# A nanobody against the helical face of a putative phosphoesterase

The nanobody covered a largely helical patch on a putative phosphoesterase or phosphohydrolase, whose sequence here may be a single domain. One helix offered amide, leucine and lysine side chains, and a neighbouring helical stretch offered glutamates, a phenylalanine and an alanine before running into a loop. All structures and binding effects described here were computed, and none was measured in an experiment.

Target sequence: MTPPIFFMSDTHFDSERTWTYSRRPFASVADMNQHMLKAINKLPKNSVLWHLGDWGKFEFVEAIRSDIQVQLVMGNWDEDAYKATGLSFEAWRDKLLGMGFAAVYEHPLVLPISNDESYWLCHKPSERNPGYFNLFGHIHRCMLAKANGLNVGVDQHFYAPISLDTVRFWRNAIENHYDEEVWME

Starting nanobody: EVQLVESGGGLVQPGGSLRLSCTTSTSILSFNVVGWYRQAPGKQRELVASIFSGGIKNYADSMKGRFTISRDNARNTVFLEMNNLTTEDTAVYYCNAVDLDGEDDAEDYWGQGTQVTVSS

This is the structural model for those sequences.
């Protein structure tokens, strides 16, 4: 059986700053944390979760079921945290793997689904690859979609992961159903 | 059948301390998260603190530094130690446990609650 694949980004676990500035609709930072963790923990058994960066407090991965394979693509807040340690990337990654992340990727990468279906995974929209449909975060509520990509940030998706089928829905809509009026600058 | 039994509530003076206990009828580690909510008269139930199976703790901002959640896995018990209590902490405190089997099967269990009254 192929494992279920899900996407999210910009959880900013335990961040009072992000809870305030993004006006997240929770009574407290603790409520925000618990909501997103419950949403992750409701994923099917053996799910693969691609998190496209700006995790927040990394220790919160310990709250996620061990059968969910969390793949972190680093965002700018994750990079700042890493650089503050003075560690090599390998030592930093090993520290996160020890907490429960299944993988940590320093840079954008291709996610191949099949011979005919691939996605470019990045944190910032500026890191998009024009040869691919892009999945990204960083911009929170500013924009759901670009002509060649989809924002998977939690602020756009009810503070929960989205499935690969949802990504396919948006890809089809973006590529085939919207005209230039949607994409004009 | 899962049952949660709270204890340790009571009357305390401002500045005082209480320790609440919640004992589960099954292994505490079988739950994804166990925690404490409270509800004062005329107010909505609010999260106080929770502890996840991996040990990470989650506190509401107003409780940070004053309240400590902990657990004893051998006794299937979660504790809430409350210090520097004020009249605003007066409420019924409820234990909550969540069992997630993946997919859509989430089961929330609630205790009957224990009254905490802070009064001079």
């Amino acid at each position: 059986m192929t494992p279920p694949i899900f996407f999210m980004s910009d959880t900013h676990f335990d961040s009072e700053r992000t809870w305030t500035y993004s006006r997240r609709p929770f009574a407290s930072v603790a409520d925000m944390n618990q909501h997103m963790l419950k949403a992750i923990n409701k994923l099917p058994k053996n799910s693969v979760l691609w998190h496209l960066g700006d995790w927040g407090k990394f220790e919160f991965v310990e709250a996620i079921r061990s059968d969910i394979q969390v793949q972190l693509v680093m965002g700018n807040w994750d990079e700042d945290a890493y650089k503050a340690t003075g560690l090599s990337f390998e030592a930093w990654r090993d520290k996160l793997l020890g907490m429960g992340f299944a993988a940590v990727y320093e840079h954008p990468l291709v996610l191949p689904i099949s011979n005919d279906e691939s996605y470019w995974l990045c944190h910032k929209p500026s890191e998009r690859n024009p040869g691919y449909f892009n999945l990204f975060g960083h911009i929170h509520r500013c924009m759901l979609a670009k002509a060649n990509g989809l924002n998977v940030g939690v602020d756009q998706h009810f503070y929960a992961p989205i499935s690969l089928d949802t990504v396919r829905f948006w890809r089809n809509a973006i590529e085939n159903h919207y005209d230039e009026e949607v994409w004009m600058e | 059948e899962v049952q949660l039994v709270e204890s340790g509530g009571g009357l305390v003076q401002p500045g005082g301390s209480l320790r609440l206990s919640c004992t589960t009828s099954t292994s505490i580690l079988s739950f994804n998260v166990v925690g404490w909510y409270r509800q004062a008269p005329g107010k909505q139930r609010e999260l106080v603190a929770s502890i996840f199976s991996g040990g990470i703790k989650n506190y509401a901002d107003s409780m940070k530094g004053r309240f400590t959640i902990s657990r004893d896995n051998a006794r299937n018990t979660v504790f809430l130690e409350m210090n520097n209590l004020t009249t605003e902490d007066t409420a019924v405190y409820y234990c909550n446990a969540v069992d997630l089997d993946g997919e859509d099967d989430a089961e929330d269990y609630w205790g009957q609650g224990t009254q905490v009254t802070v009064s001079s």

Numbering is sequential along each chain, not by an antibody scheme. At the start, the binder's CDR2 lay across target Ala30, Asn33, Gln34, Leu37, Glu59, Phe60 and Ala63, with nearby framework residues also meeting Gln34. CDR1 touched target Asn41, and CDR3 reached Lys38, Asn41 and Lys42. Each trial changed the nanobody and was compared with the baseline, the best design up to that point.

## CDR3 at the edge of the site

In trial 1, G102S was predicted to be tolerated, ranking about level with the baseline. Binder Gly102 had only grazed target Asn41, Lys42, Leu43 and Arg65, and serine made no lasting contact, so the position seemed to contribute little. The swap was not kept.

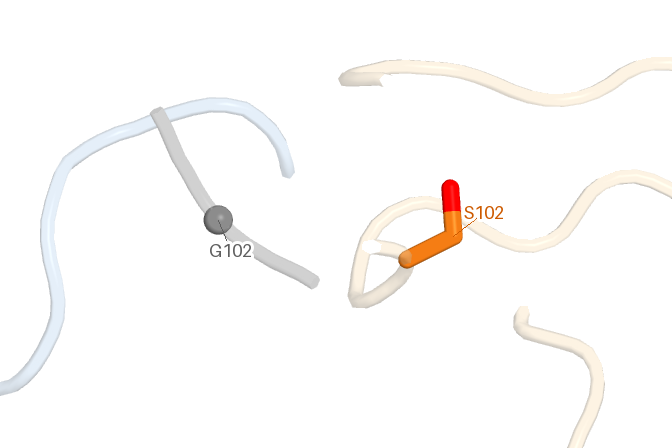
G102S with the old binder laid onto the new pose, the old residue in gray and the new in orange; target residues, blue in these close-ups, are too distant to be drawn here. These views use one predicted model apiece and draw its polar contacts as dashes; only those that persist from model to model count as bonds in the text.

Trial 2, V98L/D99G/D105G, ranked higher and became the baseline. Binder Val98 had rested against target Lys38, and the longer leucine reached Lys42 as well, plausibly because lysine's hydrocarbon stem suits a nonpolar partner. Positions 99 and 105 had no stable target contact before or after. Binder Asn96 gained a hydrogen bond to target Lys38, while Tyr37 lost its bond to target Gln34 and Leu100 left Asn41. This trial alone could not divide the credit among the three swaps.

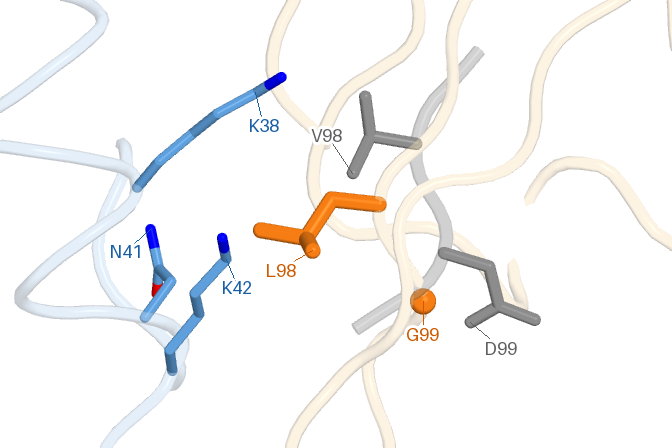
V98L and D99G with target Lys38, Asn41 and Lys42.

## CDR2 and its neighbouring loops across the two helices

The G54Y/N58W/Y59Q combination of trial 3 ranked far lower and was dropped. No reliable pose emerged. Binder Gly54 and Tyr59 had merely brushed the target, whereas Asn58 had hydrogen-bonded to target Asn33, Gln34 and the Ala30 backbone. Bulky tryptophan was unlikely to reproduce that network, although the other swaps may have contributed.

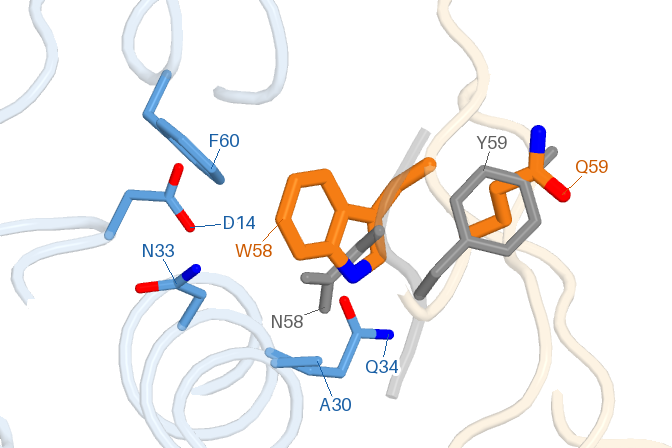
N58W and Y59Q with target Asp14, Ala30, Asn33, Gln34 and Phe60.

N96V, in trial 4, was predicted to be severely damaging and was discarded. Binder Asn96 had hydrogen-bonded to target Lys38, which a valine side chain cannot do. The variant could not be placed with confidence, so blaming that lost bond remained an inference.

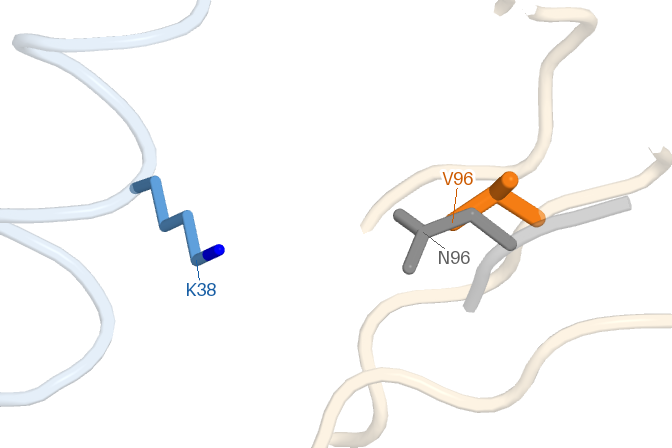
N96V with target Lys38.

With F52M, trial 5 ranked worse, and phenylalanine stayed. Binder Phe52 had sat against target Leu37 and Ala63, and methionine kept both and added Phe60. Binder Ser53 and Ala106 gained hydrogen bonds to the target backbone, while Leu98 moved from Lys42 to Asn41. These contacts did not explain the decline, though a rigid ring may have filled the hydrophobic patch better than a flexible chain.

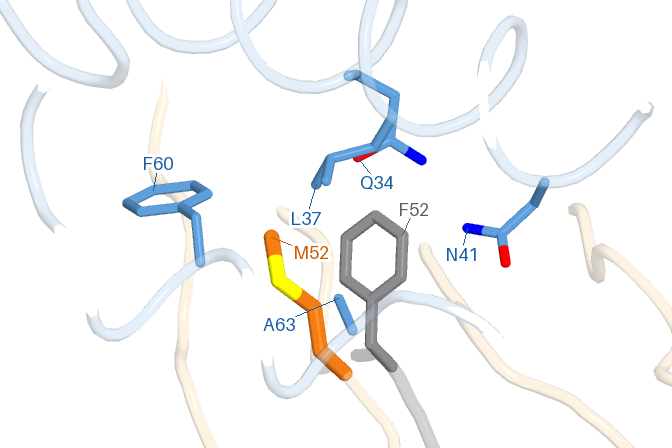
F52M with target Gln34, Leu37, Asn41, Phe60 and Ala63.

Trial 6 introduced A106P, which left the ranking essentially unchanged. Proline leaned on target Lys42 as alanine had, and binder Leu47 gained a backbone hydrogen bond to target Asp31. The loop apparently accepted a stiffer residue without profiting from it, and alanine was retained.

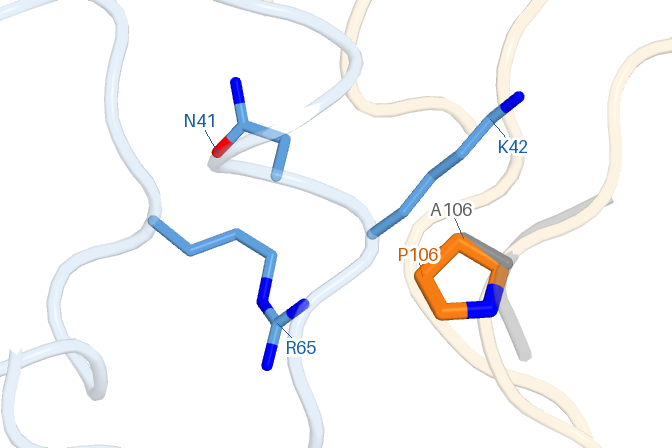
A106P with target Asn41, Lys42 and Arg65.

I56L was predicted to bind better in trial 7 and entered the baseline. Binder Ile56 had contacted target Glu59 and Phe60, while leucine contacted only Phe60. The contacts gave no clear reason for the gain, but leucine's shape may have sat more comfortably against the ring.

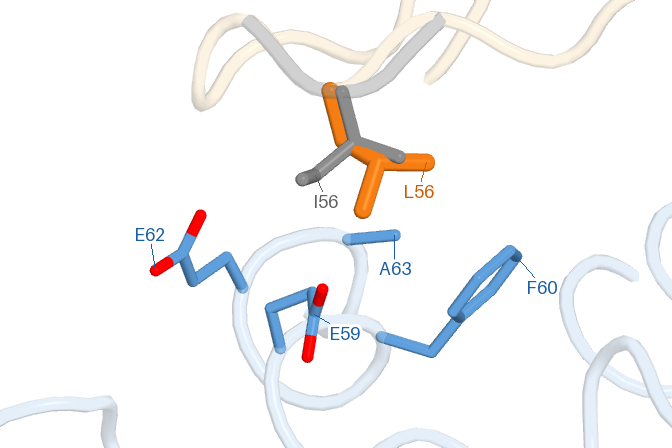
I56L with target Glu59, Phe60, Glu62 and Ala63.

Trial 8 combined N32Y/F52Y/L56I and ranked much worse, so none was adopted. Binder Asn32 had hydrogen-bonded to target Asn41 and the Ala63 backbone; tyrosine lost both bonds and lay against Asn41 and Arg65. Binder Tyr52 kept its hydrophobic partners and added a bond to target Gln34, but Asn58 lost its own bond to that residue. Ile56 made only glancing contacts, and Ala106 left target Lys42. Reversing the previous gain probably cost something, and the effects of the two tyrosines could not be separated.

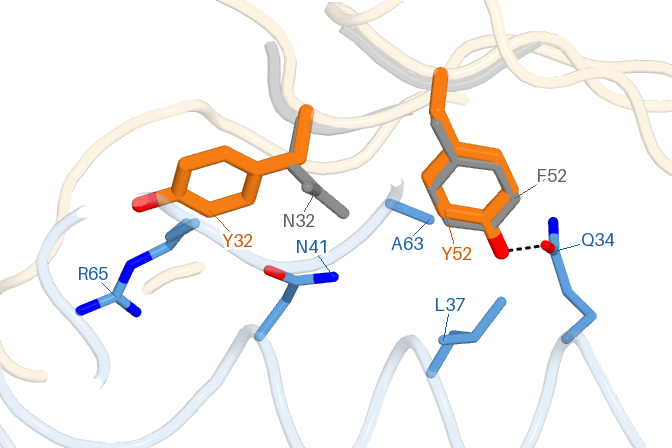
F52Y and N32Y with target Gln34, Leu37, Asn41, Ala63 and Arg65.

## The surface around target Lys38 and Lys42

In trial 9, the reversion L98V ranked far lower and was rejected. Binder Leu98 had spanned target Lys38 and Lys42, and with valine the complex had no dependable pose. This isolated one swap from trial 2 and suggested that the longer side chain mattered, at least in this baseline.

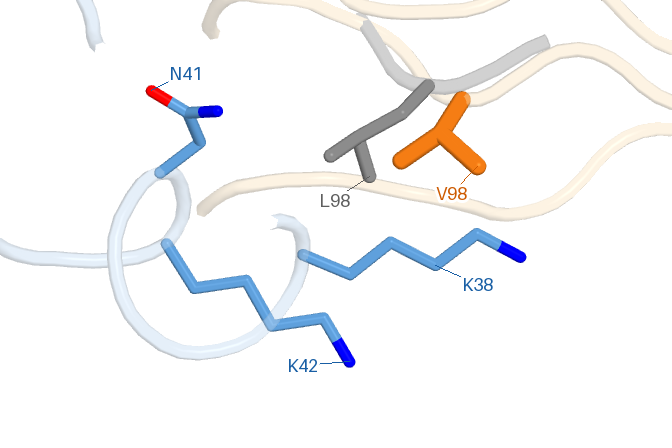
L98V with target Lys38, Asn41 and Lys42.

S50N/N96E/A106Q, trial 10, was predicted to bind far worse and was set aside. The original residues had supplied a hydrogen bond to target Gln34, another to Lys38 and a contact with Lys42, respectively. Glutamate might have been expected to pair with Lys38, but no trustworthy pose showed this, and no single swap could be blamed.

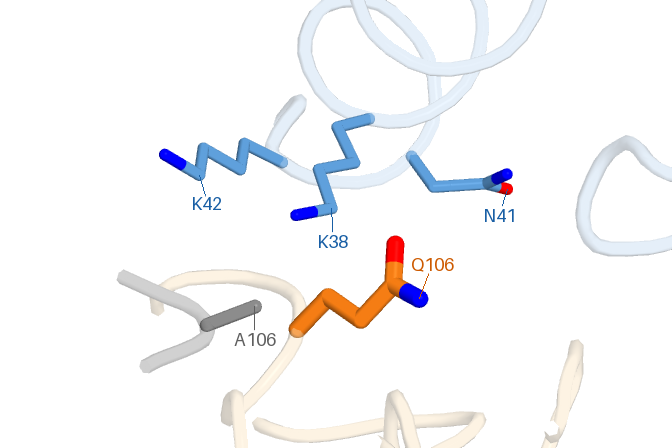
A106Q with target Lys38, Asn41 and Lys42.

Trial 11's L98F was predicted to be advantageous and was carried forward. Phenylalanine met the same target Lys38 and Lys42 as leucine, although binder Leu100 lost contact with target Arg65. A broad ring probably covered the lysine stems more fully, consistent with the progression from valine through leucine to phenylalanine.

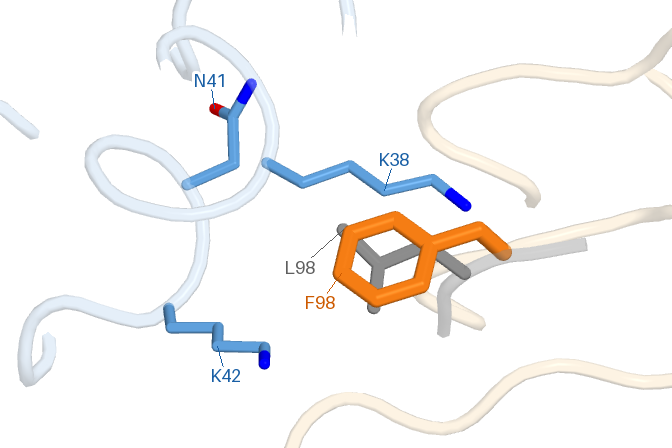
L98F with target Lys38, Asn41 and Lys42.

## Polar contacts of CDR1 and CDR2

N32D ranked far below the baseline in trial 12 and was not kept. Like tyrosine earlier, aspartate touched target Asn41 and Arg65 but lost the hydrogen bonds to Asn41 and the Ala63 backbone. Aspartate matches asparagine in size but carries a charge and cannot donate a hydrogen bond, so this position appeared to prefer a small, neutral amide.

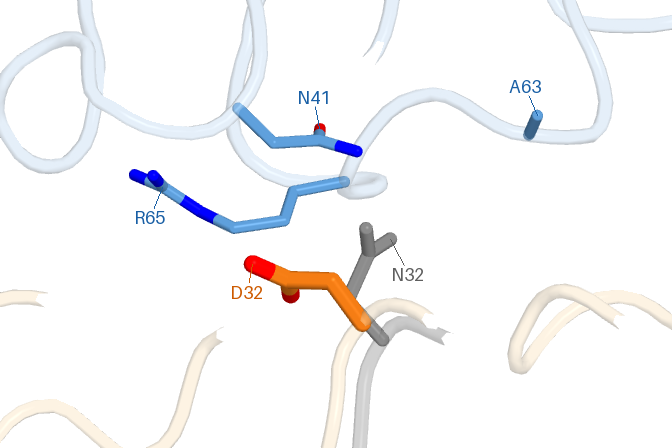
N32D with target Asn41, Ala63 and Arg65.

For trial 13, N58D was predicted to be highly damaging, and asparagine remained. Aspartate kept the bond to target Asn33 and lay against Ala30 and Phe60, but lost the bonds to Gln34 and the Ala30 backbone. It also placed a negative charge near target Asp14. The missing donor and the repulsion likely outweighed the bond that binder Tyr37 regained with target Gln34.

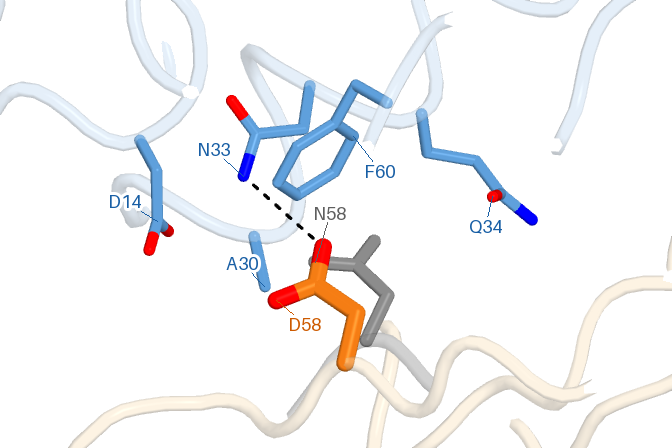
N58D with target Asp14, Ala30, Asn33, Gln34 and Phe60.

L56T ranked higher in trial 14 and gave a new baseline. Binder Leu56, by then touching target Glu59 and Phe60, gave way to a threonine that kept Phe60 and bonded to Glu62 through both backbone and side chain. A methyl group and a hydroxyl seemed well matched to this border between ring and acid. The pose shifted, bringing binder Phe52 against target Phe60, and Asn32 and Val33 against Ala63. Binder Asn32 left target Asn41 and gave up both hydrogen bonds, so those were evidently dispensable in this arrangement.

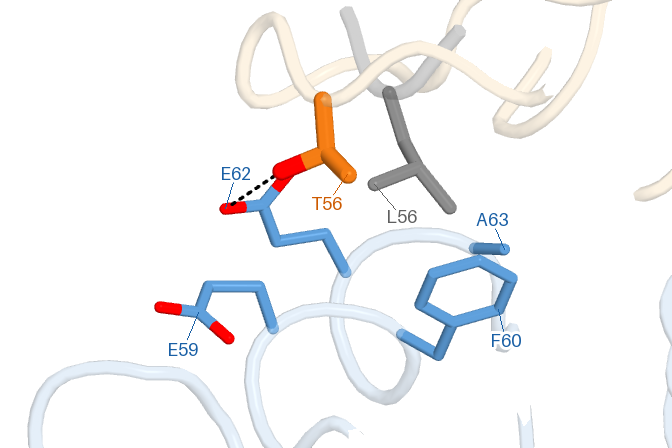
L56T with target Glu59, Phe60, Glu62 and Ala63.

Trial 15, S53N, was predicted to bind much worse, and serine was retained. Binder Ser53 had hydrogen-bonded to the backbone of target Glu62, whereas asparagine found no consistent partner, perhaps being too long for that geometry. The pose moved again: binder Asn32 recovered its earlier bonds and Phe98 met target Lys42, but Asn32 and Val33 lost their packing against Ala63, and Leu47 its bond to Asp31.

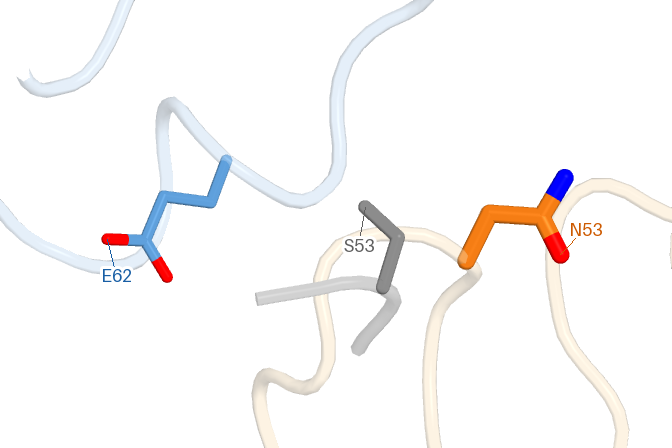
S53N with target Glu62.

## The interface as a whole

The best design came from trial 14 and carried I56T/V98F/D99G/D105G relative to the start. It ranked far higher than the starting nanobody, with a confidently predicted interface.

Final nanobody: EVQLVESGGGLVQPGGSLRLSCTTSTSILSFNVVGWYRQAPGKQRELVASIFSGGTKNYADSMKGRFTISRDNARNTVFLEMNNLTTEDTAVYYCNAFGLDGEDGAEDYWGQGTQVTVSS

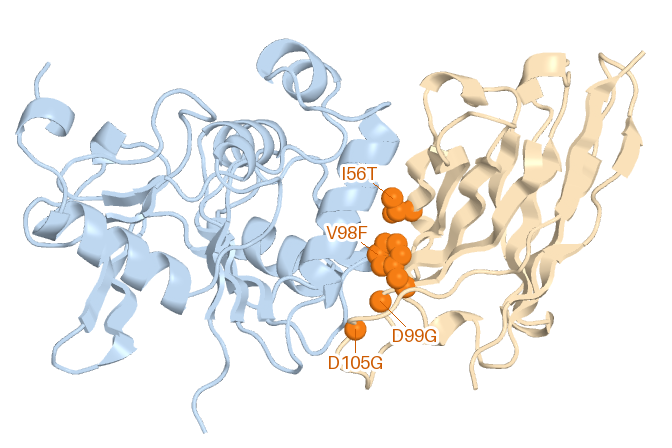
The final complex, with the target in pale blue, the binder in pale orange and the side chains that differ from the start as orange spheres.

The predictions favored two aromatic anchors on the binder: Phe98 against target Gln34, Leu37, Lys38 and Asn41, and Phe52 against Leu37, Phe60, Glu62 and Ala63. Around them, they favored compact, neutral hydrogen-bonding residues, with Ser53 and Thr56 holding target Glu62, and Asn58 holding Ala30, Asn33 and Gln34. Asparagine was also preferred at binder positions 32 and 96, although Asn96 had no target contact in the final model. Binder Ser50 bonded to target Gln34, and Tyr37 and Asp108 engaged Lys38, but none of these was tested alone.

The models argued against a small side chain at binder position 98, methionine at 52, asparagine at 53, valine at 96 and aspartate at 32 or 58. Positions 102 and 106 accepted serine and proline without benefit. Two like-charge pairings remained untested, binder Asp61 near target Glu16 and binder Asp101 near target Asp67. Overall, the predictions favored aromatic cover for the target's hydrophobic patch and lysine stem, bordered by short, uncharged hydrogen-bond donors.